# Side-chain edits at the interface of a minibinder and a DUF4351 domain

The starting design was a helical minibinder of 93 residues, set against helices of a DUF4351 domain-containing protein from Rosistilla oblonga. Structures and binding outcomes alike were computed, and none was checked by experiment.

Target sequence: MPTIAEEWKEEGRQEGRQEGRQEGAMIGQVLAYQQFLGRPTSGEEALLAMESGELRALFQQLDAEFRKLRR

Starting binder sequence: SEEEQQEIKDYKEDIQGNIDQIRLLIDYLRDKIDESDDPDSDKGKKKRKKIKKLEKKANKIEKKAKKSKDIKELQELLAAAIEIIKELVDIHN

Predicted complex (target, then binder):
């Protein structure tokens, strides 16, 4: 018999997967650019705490900088 | 439904964003290997083989995502693209 806690964990995991997957993908993209640009990497926890607009702005800045590197 | 179609569109955009980054990272890595002291070393050859394999995976992901109307398939494709980026970071490090 699944406990109530197990049911709540599964429901939260499902919601987190959908929303976290989209933001988790961008967190991964930010971390990758930081490493390729030779910059200090943010902690994954710090990026998760960012408001989604801030995270997108950071990604867009890093993406533009990386594209300038490649020309 | 309208909501389902929007979710499909959002996943496709996220997948394409990851594919675009994968290609930029691959181009960068290939340039670095070509610029190294011994681009035909055993290490260089291994990296090129890994990169080629990942590039083929990325091309397949992109092709499937463009045709897909299945949210579960799109979720799996996004996860696969994310994994490719992690593997490219590993090659860089």
């Amino acid at each position: 018999m699944p406990t109530i806690a197990e049911e709540w964990k599964e429901e939260g995991r499902q919601e987190g997967r959908q929303e976290g997957r989209q933001e988790g993908a961008m967190i991964g993209q930010v971390l990758a650019y930081q490493q390729f640009l030779g910059r200090p990497t943010s902690g994954e926890e710090a990026l998760l705490a960012m408001e989604s607009g801030e995270l997108r702005a950071l990604f867009q800045q890093l993406d533009a900088e990386f594209r300038k590197l490649r020309r | 439904s309208e909501e389902e179609q929007q979710e499909i569109k959002d996943y496709k955009e996220d997948i394409q964003g990851n594919i675009d980054q994968i290609r930029l990272l691959i181009d960068y890595l290939r340039d670095k290997i070509d610029e190294s002291d011994d681009p035909d070393s055993d290490k260089g050859k291994k990296k090129r083989k890994k990169i080629k394999k990942l590039e083929k995976k990325a091309n397949k992901i992109e092709k499937k995502a463009k045709k897909s109307k299945d949210i579960k398939e799109l979720q799996e494709l996004l996860a696969a693209a994310i994994e490719i980026i992690k593997e490219l970071v590993d090659i860089h490090n």

The binder met the target with its first and third helices. On the first, Y11 lay against target R21, while G17, N18 and Q21 gathered around target Q29, with G17 and Q21 forming hydrogen bonds. Binder L24, L25, Y28 and L29 covered a patch built around target Y33, F36 and F66, and binder D27 formed a salt bridge with target R70. On the third helix, L78 met target R21, I82 met target A25, and V89 and H92 reached target F36.

Each variant was made from, and compared with, the best design up to that point, called the baseline. All edits were in the binder.

## L25F

L25F probably left the binder holding the target less tightly, according to the prediction. The leucine had nestled against target Y33, F36 and F66. Phenylalanine kept these partners and added target A32, while binder Y28 gained contact with target R70. The added contacts brought no benefit, perhaps because a rigid ring fitted this aromatic patch less well than leucine.

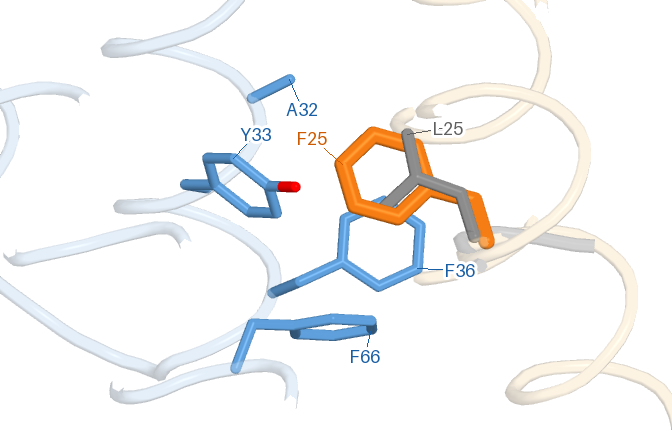
L25F beside target A32, Y33, F36 and F66, with the old side chain gray, the new one orange and target residues blue. The close-ups each come from a single predicted structure, whose polar contacts are dashed; the text follows the consensus of the predictions, so the two can differ.

## L78D

The L78D variant was predicted to bind far more weakly than the baseline. Leucine, on the third helix, had rested against target R21, whereas aspartate found no lasting partner. Binder N18 also left target Q29, although binder D14 and Y28 picked up target A25 and R70, respectively. Much of an arginine side chain is hydrocarbon, which may have suited leucine better than a short acid.

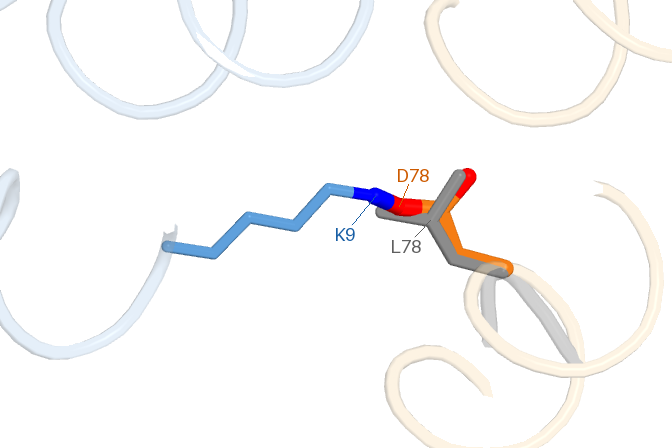
L78D with target K9, the old binder overlaid on the new pose.

## E7D and L29F

Together, E7D and L29F greatly weakened predicted binding. Binder position 7 went from having no stable contact to grazing target R17. Position 29 stayed against target F36, and binder H92 gained a hydrogen bond to the backbone of target Q35. These contacts did not explain the loss, and neither edit could be singled out.

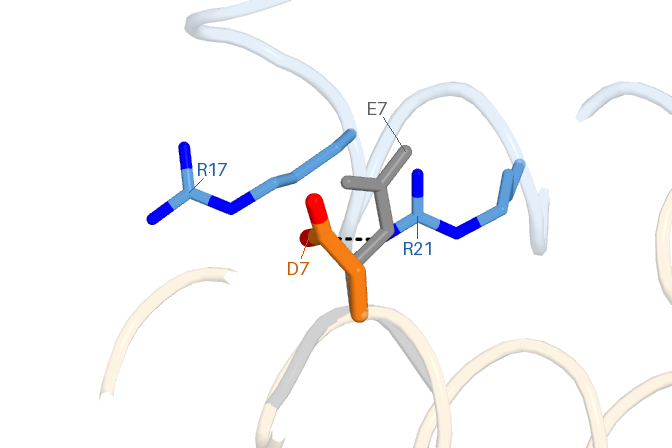
E7D with target R17 and R21, the old binder overlaid on the new pose.

## L24F

L24F was expected to loosen the binder's hold on the target. Both leucine and phenylalanine lay against target F66 and R67, so the contacts offered no clear cause. The ring may simply have matched that surface less well.

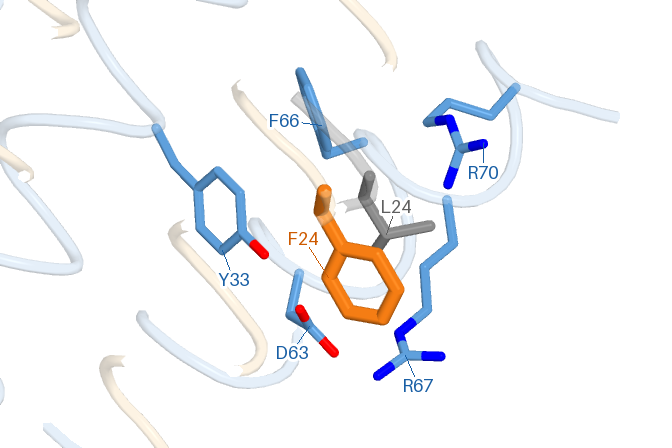
L24F among target Y33, D63, F66, R67 and R70.

## I85L

The I85L variant and the baseline were predicted to bind about equally. Isoleucine, on the third helix, had only brushed target G28, Q29 and A32, and leucine settled against Q29. The position appeared to accept either isomer, and the baseline was kept.

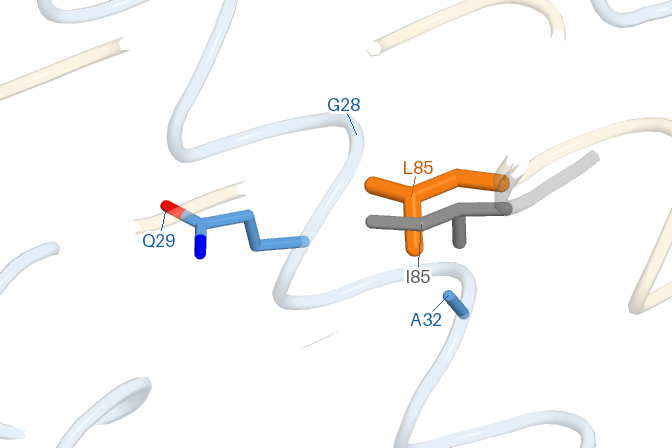
I85L near target G28, Q29 and A32.

## Q21L

Q21L sharply weakened predicted binding. Leucine still lay against target Q29 and Y33, but it could not reproduce the glutamine's hydrogen bond to the Q29 backbone. Nearby, binder N18 lost target Q29, binder L24 lost target F66, and binder L25 lost target Y33. This suggested that the amide helped to seat the whole first helix.

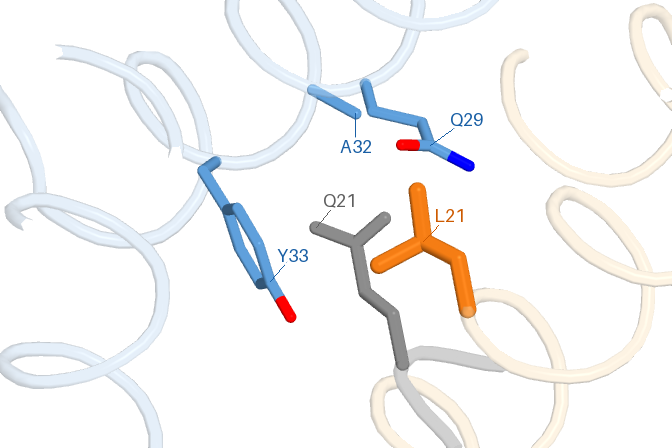
Q21L beside target Q29, A32 and Y33.

## Q21M and K86F

Q21M with K86F probably left the binder less tightly bound, as modelled. Methionine kept contact with target Q29 and Y33 but lacked the hydrogen bond, and binder G17 lost its own bond to Q29. On the third helix, F86 reached target I4, W8 and G28, where lysine had made no lasting contact. That new surface may have offset part of the cost, but the two edits were not separated.

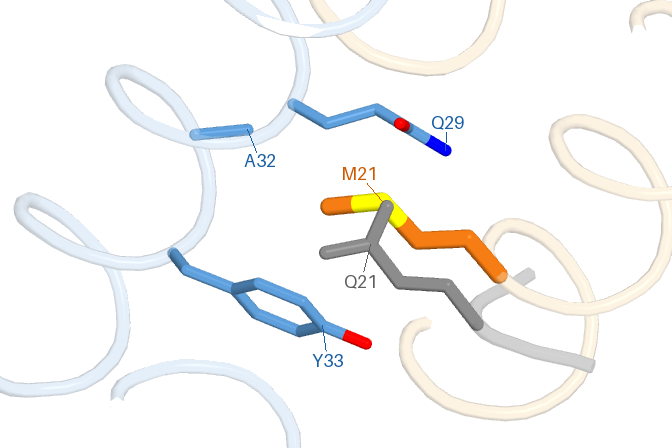
Q21M beside target Q29, A32 and Y33.

## L24R and L88R

The variant carrying L24R and L88R was predicted to bind much more weakly than the baseline, and it could not be placed reliably on the target. Binder L24 had lain against target F66 and R67, and binder L88 had skimmed target F36. Positive charges near those rings and a target arginine were plausibly unfavorable, though either edit could have been responsible.

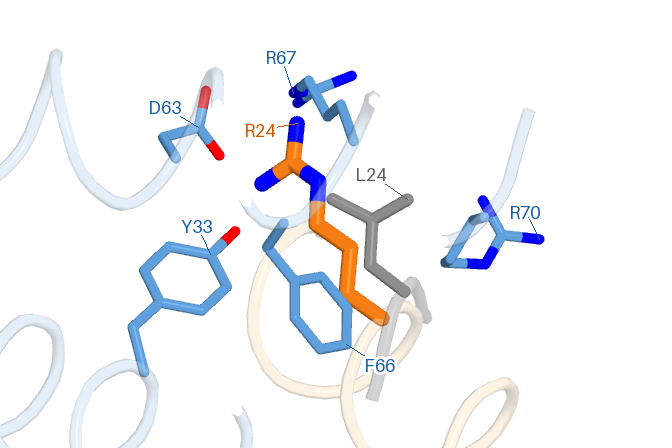
L24R with target Y33, D63, F66, R67 and R70, the variant overlaid on the earlier design's pose.

## L78E and N93W

L78E with N93W greatly reduced predicted binding. Glutamate only grazed target R21 and A25, and binder N18 again lost target Q29. At the binder's C-terminus, tryptophan lay against target Q35 and hydrogen-bonded to it, where asparagine had scarcely reached. The resemblance to L78D pointed toward the acid at position 78, although a cost from N93W could not be excluded.

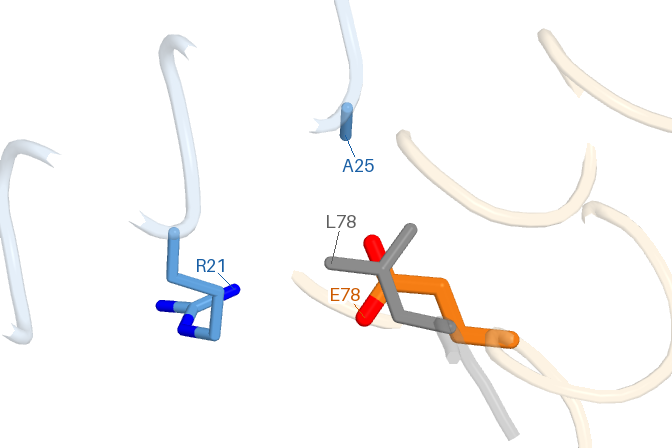
L78E near target R21 and A25.

## L25N and Y28R

L25N with Y28R was expected to leave the binder far less tightly bound, and no dependable arrangement of the complex emerged. Binder L25 had contacted target Y33, F36 and F66, and binder Y28 had contacted target F36, F66 and L69. An amide and a charged group probably made poor cover for this hydrophobic surface, but their separate effects were unknown.

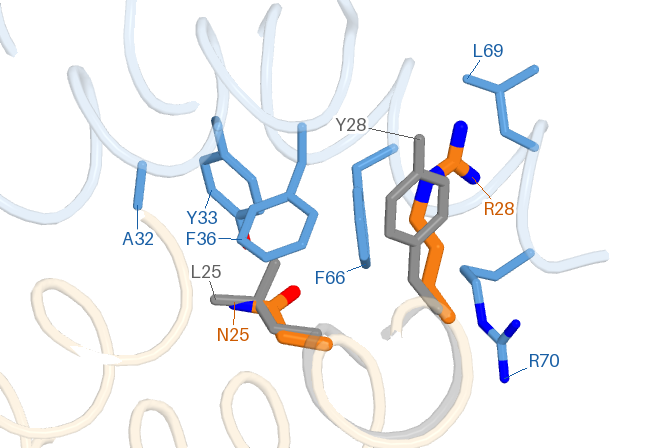
Y28R and L25N with target A32, Y33, F36, F66, L69 and R70.

## Q21A

Relative to the baseline, the Q21A variant was predicted to bind far more weakly, and its position on the target was uncertain. Alanine has neither the amide that had bonded to the target Q29 backbone nor the length that had reached target Y33. The result reinforced the inference that this glutamine anchored the binder.

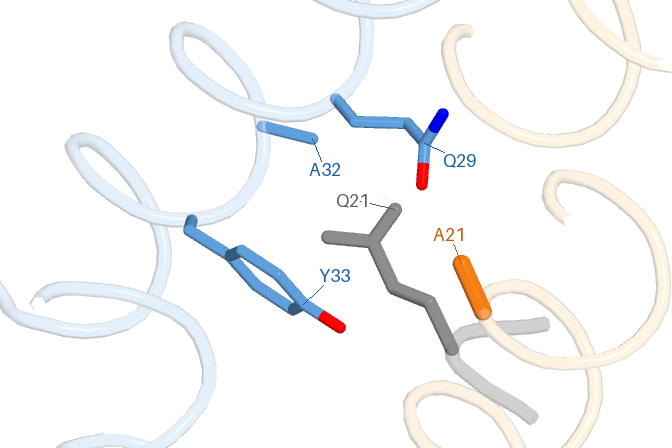
Q21A with target Q29, A32 and Y33.

## Q75G

Q75G had essentially no effect on predicted binding. Neither glutamine nor glycine at this third-helix position made a lasting contact with the target, which probably explained the indifference. The edit was not carried forward.

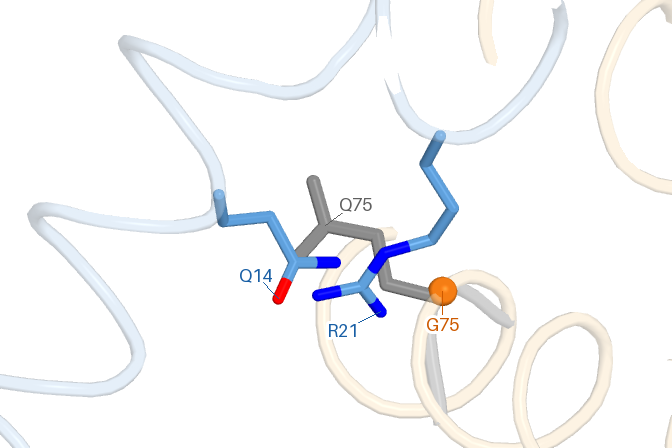
Q75G with target Q14 and R21, the old binder overlaid on the new pose.

## G17S and H92L

G17S with H92L probably left the binder holding the target more tightly, according to the prediction. Serine kept the glycine's backbone hydrogen bond to target Q29 and added another to the same residue. Leucine kept the histidine's contact with target F36 and extended it to target Q35. Binder Y11 also gained a hydrogen bond to target R21, and binder Y28 reached target R70.

A small hydroxyl group suits a neighboring glutamine, and leucine suits an aromatic ring, so either edit or both may have helped. This variant became the baseline.

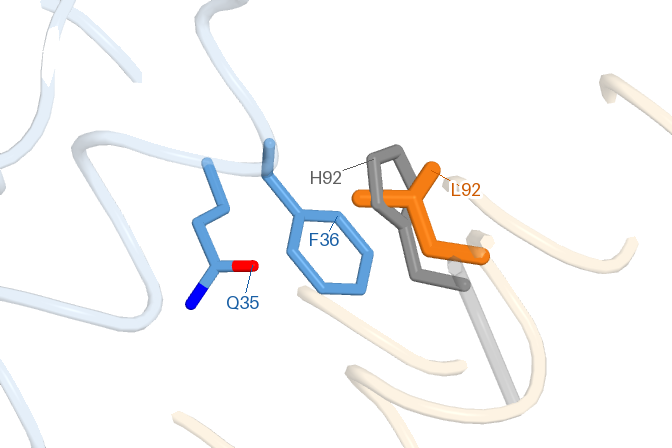
H92L beside target Q35 and F36.

## L24F and L92A

The variant with L24F and L92A was predicted to bind much more weakly than the new baseline. Binder F24 retained target F66 and R67, while binder A92 kept target F36 but lost Q35. L24F alone had cost less on the starting design, which suggested that shortening position 92 added to the loss, although the backgrounds differed.

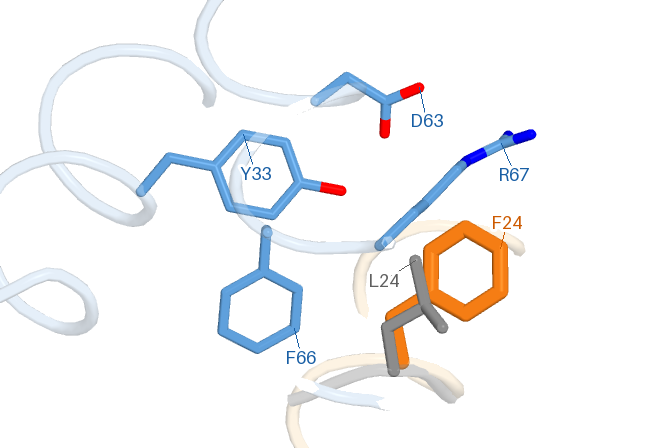
L24F among target Y33, D63, F66 and R67.

## Q21W and L88W

Q21W with L88W severely weakened predicted binding. In the baseline, binder Q21 made hydrogen bonds to target Q29, including its backbone. Tryptophan lost these, lying against target Q29, A32 and Y33 and bonding to Y33 instead. Binder W88 made no lasting contact, where leucine had skimmed target F36.

The binder shifted, breaking the bonds from its S17 to target Q29 and from its Y11 to target R21. Disruption around Q29 was a likely cause, though L88W may have contributed.

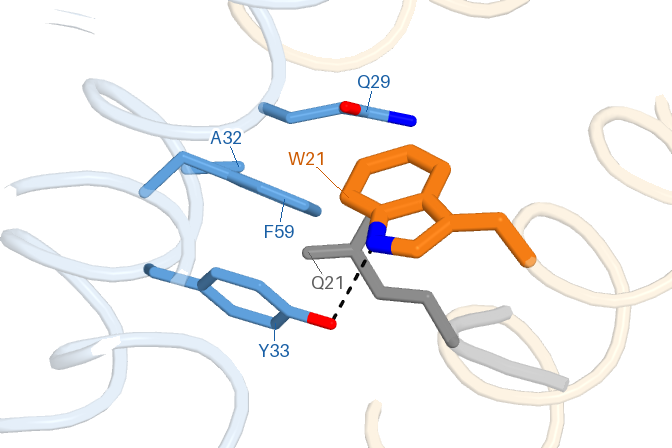
Q21W among target Q29, A32, Y33 and F59.

## I82A

I82A was expected to tighten the binder's hold on the target. Alanine, like isoleucine, rested against target A25, and the contact changes lay on the binder's first helix. There, Y11 moved from target R21 to Q22, D14 gained a hydrogen bond to target Q22, and E7 reached target Q18. The smaller side chain may have let the helices settle closer together. The edit was kept.

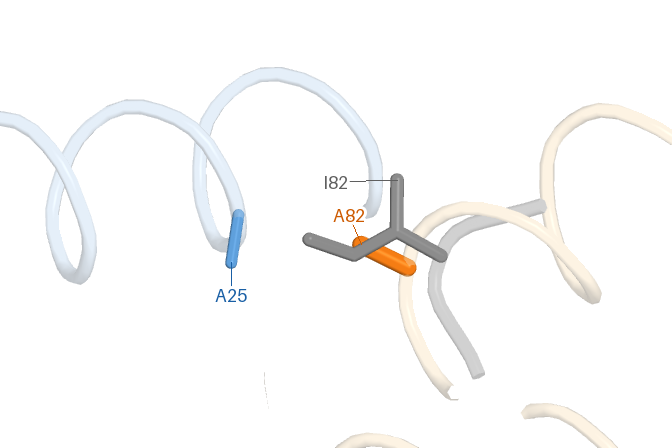
I82A facing target A25.

## The resulting design

The best design carried G17S, H92L and I82A. It was predicted to bind more tightly than the starting design, with a confidently modelled interface.

Final binder sequence: SEEEQQEIKDYKEDIQSNIDQIRLLIDYLRDKIDESDDPDSDKGKKKRKKIKKLEKKANKIEKKAKKSKDIKELQELLAAAAEIIKELVDILN

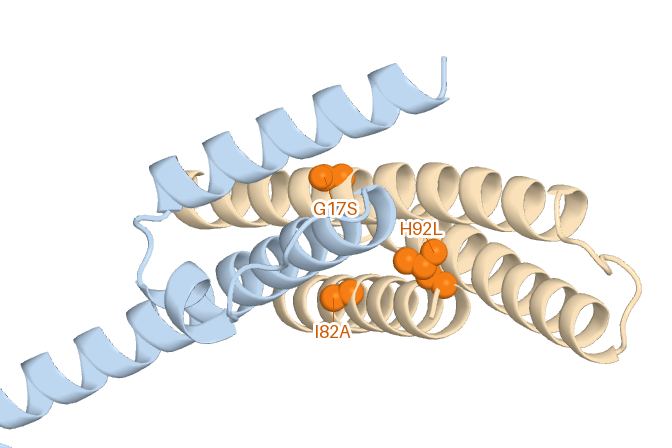
The whole final complex, with the target pale blue, the binder pale orange and the side chains that differ from the start as orange spheres.

## What the target favored in a binder

The predictions favored polar partners for target Q29, above all glutamine at binder position 21. Every variant that replaced it fared worse. Serine at binder position 17 added a hydrogen bond there, although its benefit was seen only together with H92L.

Over target Y33, F36 and F66, the predictions favored leucine at binder positions 24 and 25, with Y28, L29, V89 and L92 completing the hydrophobic cover. Phenylalanine at 24 or 25 was unfavorable, as were the paired edits that brought in polar or charged groups. Near target R21, Q22 and A25, the preferred binder residues were leucine rather than an acid at 78, and alanine rather than isoleucine at 82.

In the final design, acidic binder residues lined the edges, with E7 at target Q18, D14 at target Q22, and D27 and D31 at target R70, though their individual value was not established. Overall, the predictions favored preserving the bonds to target Q29 and avoiding extra bulk or charge over the aromatic patch.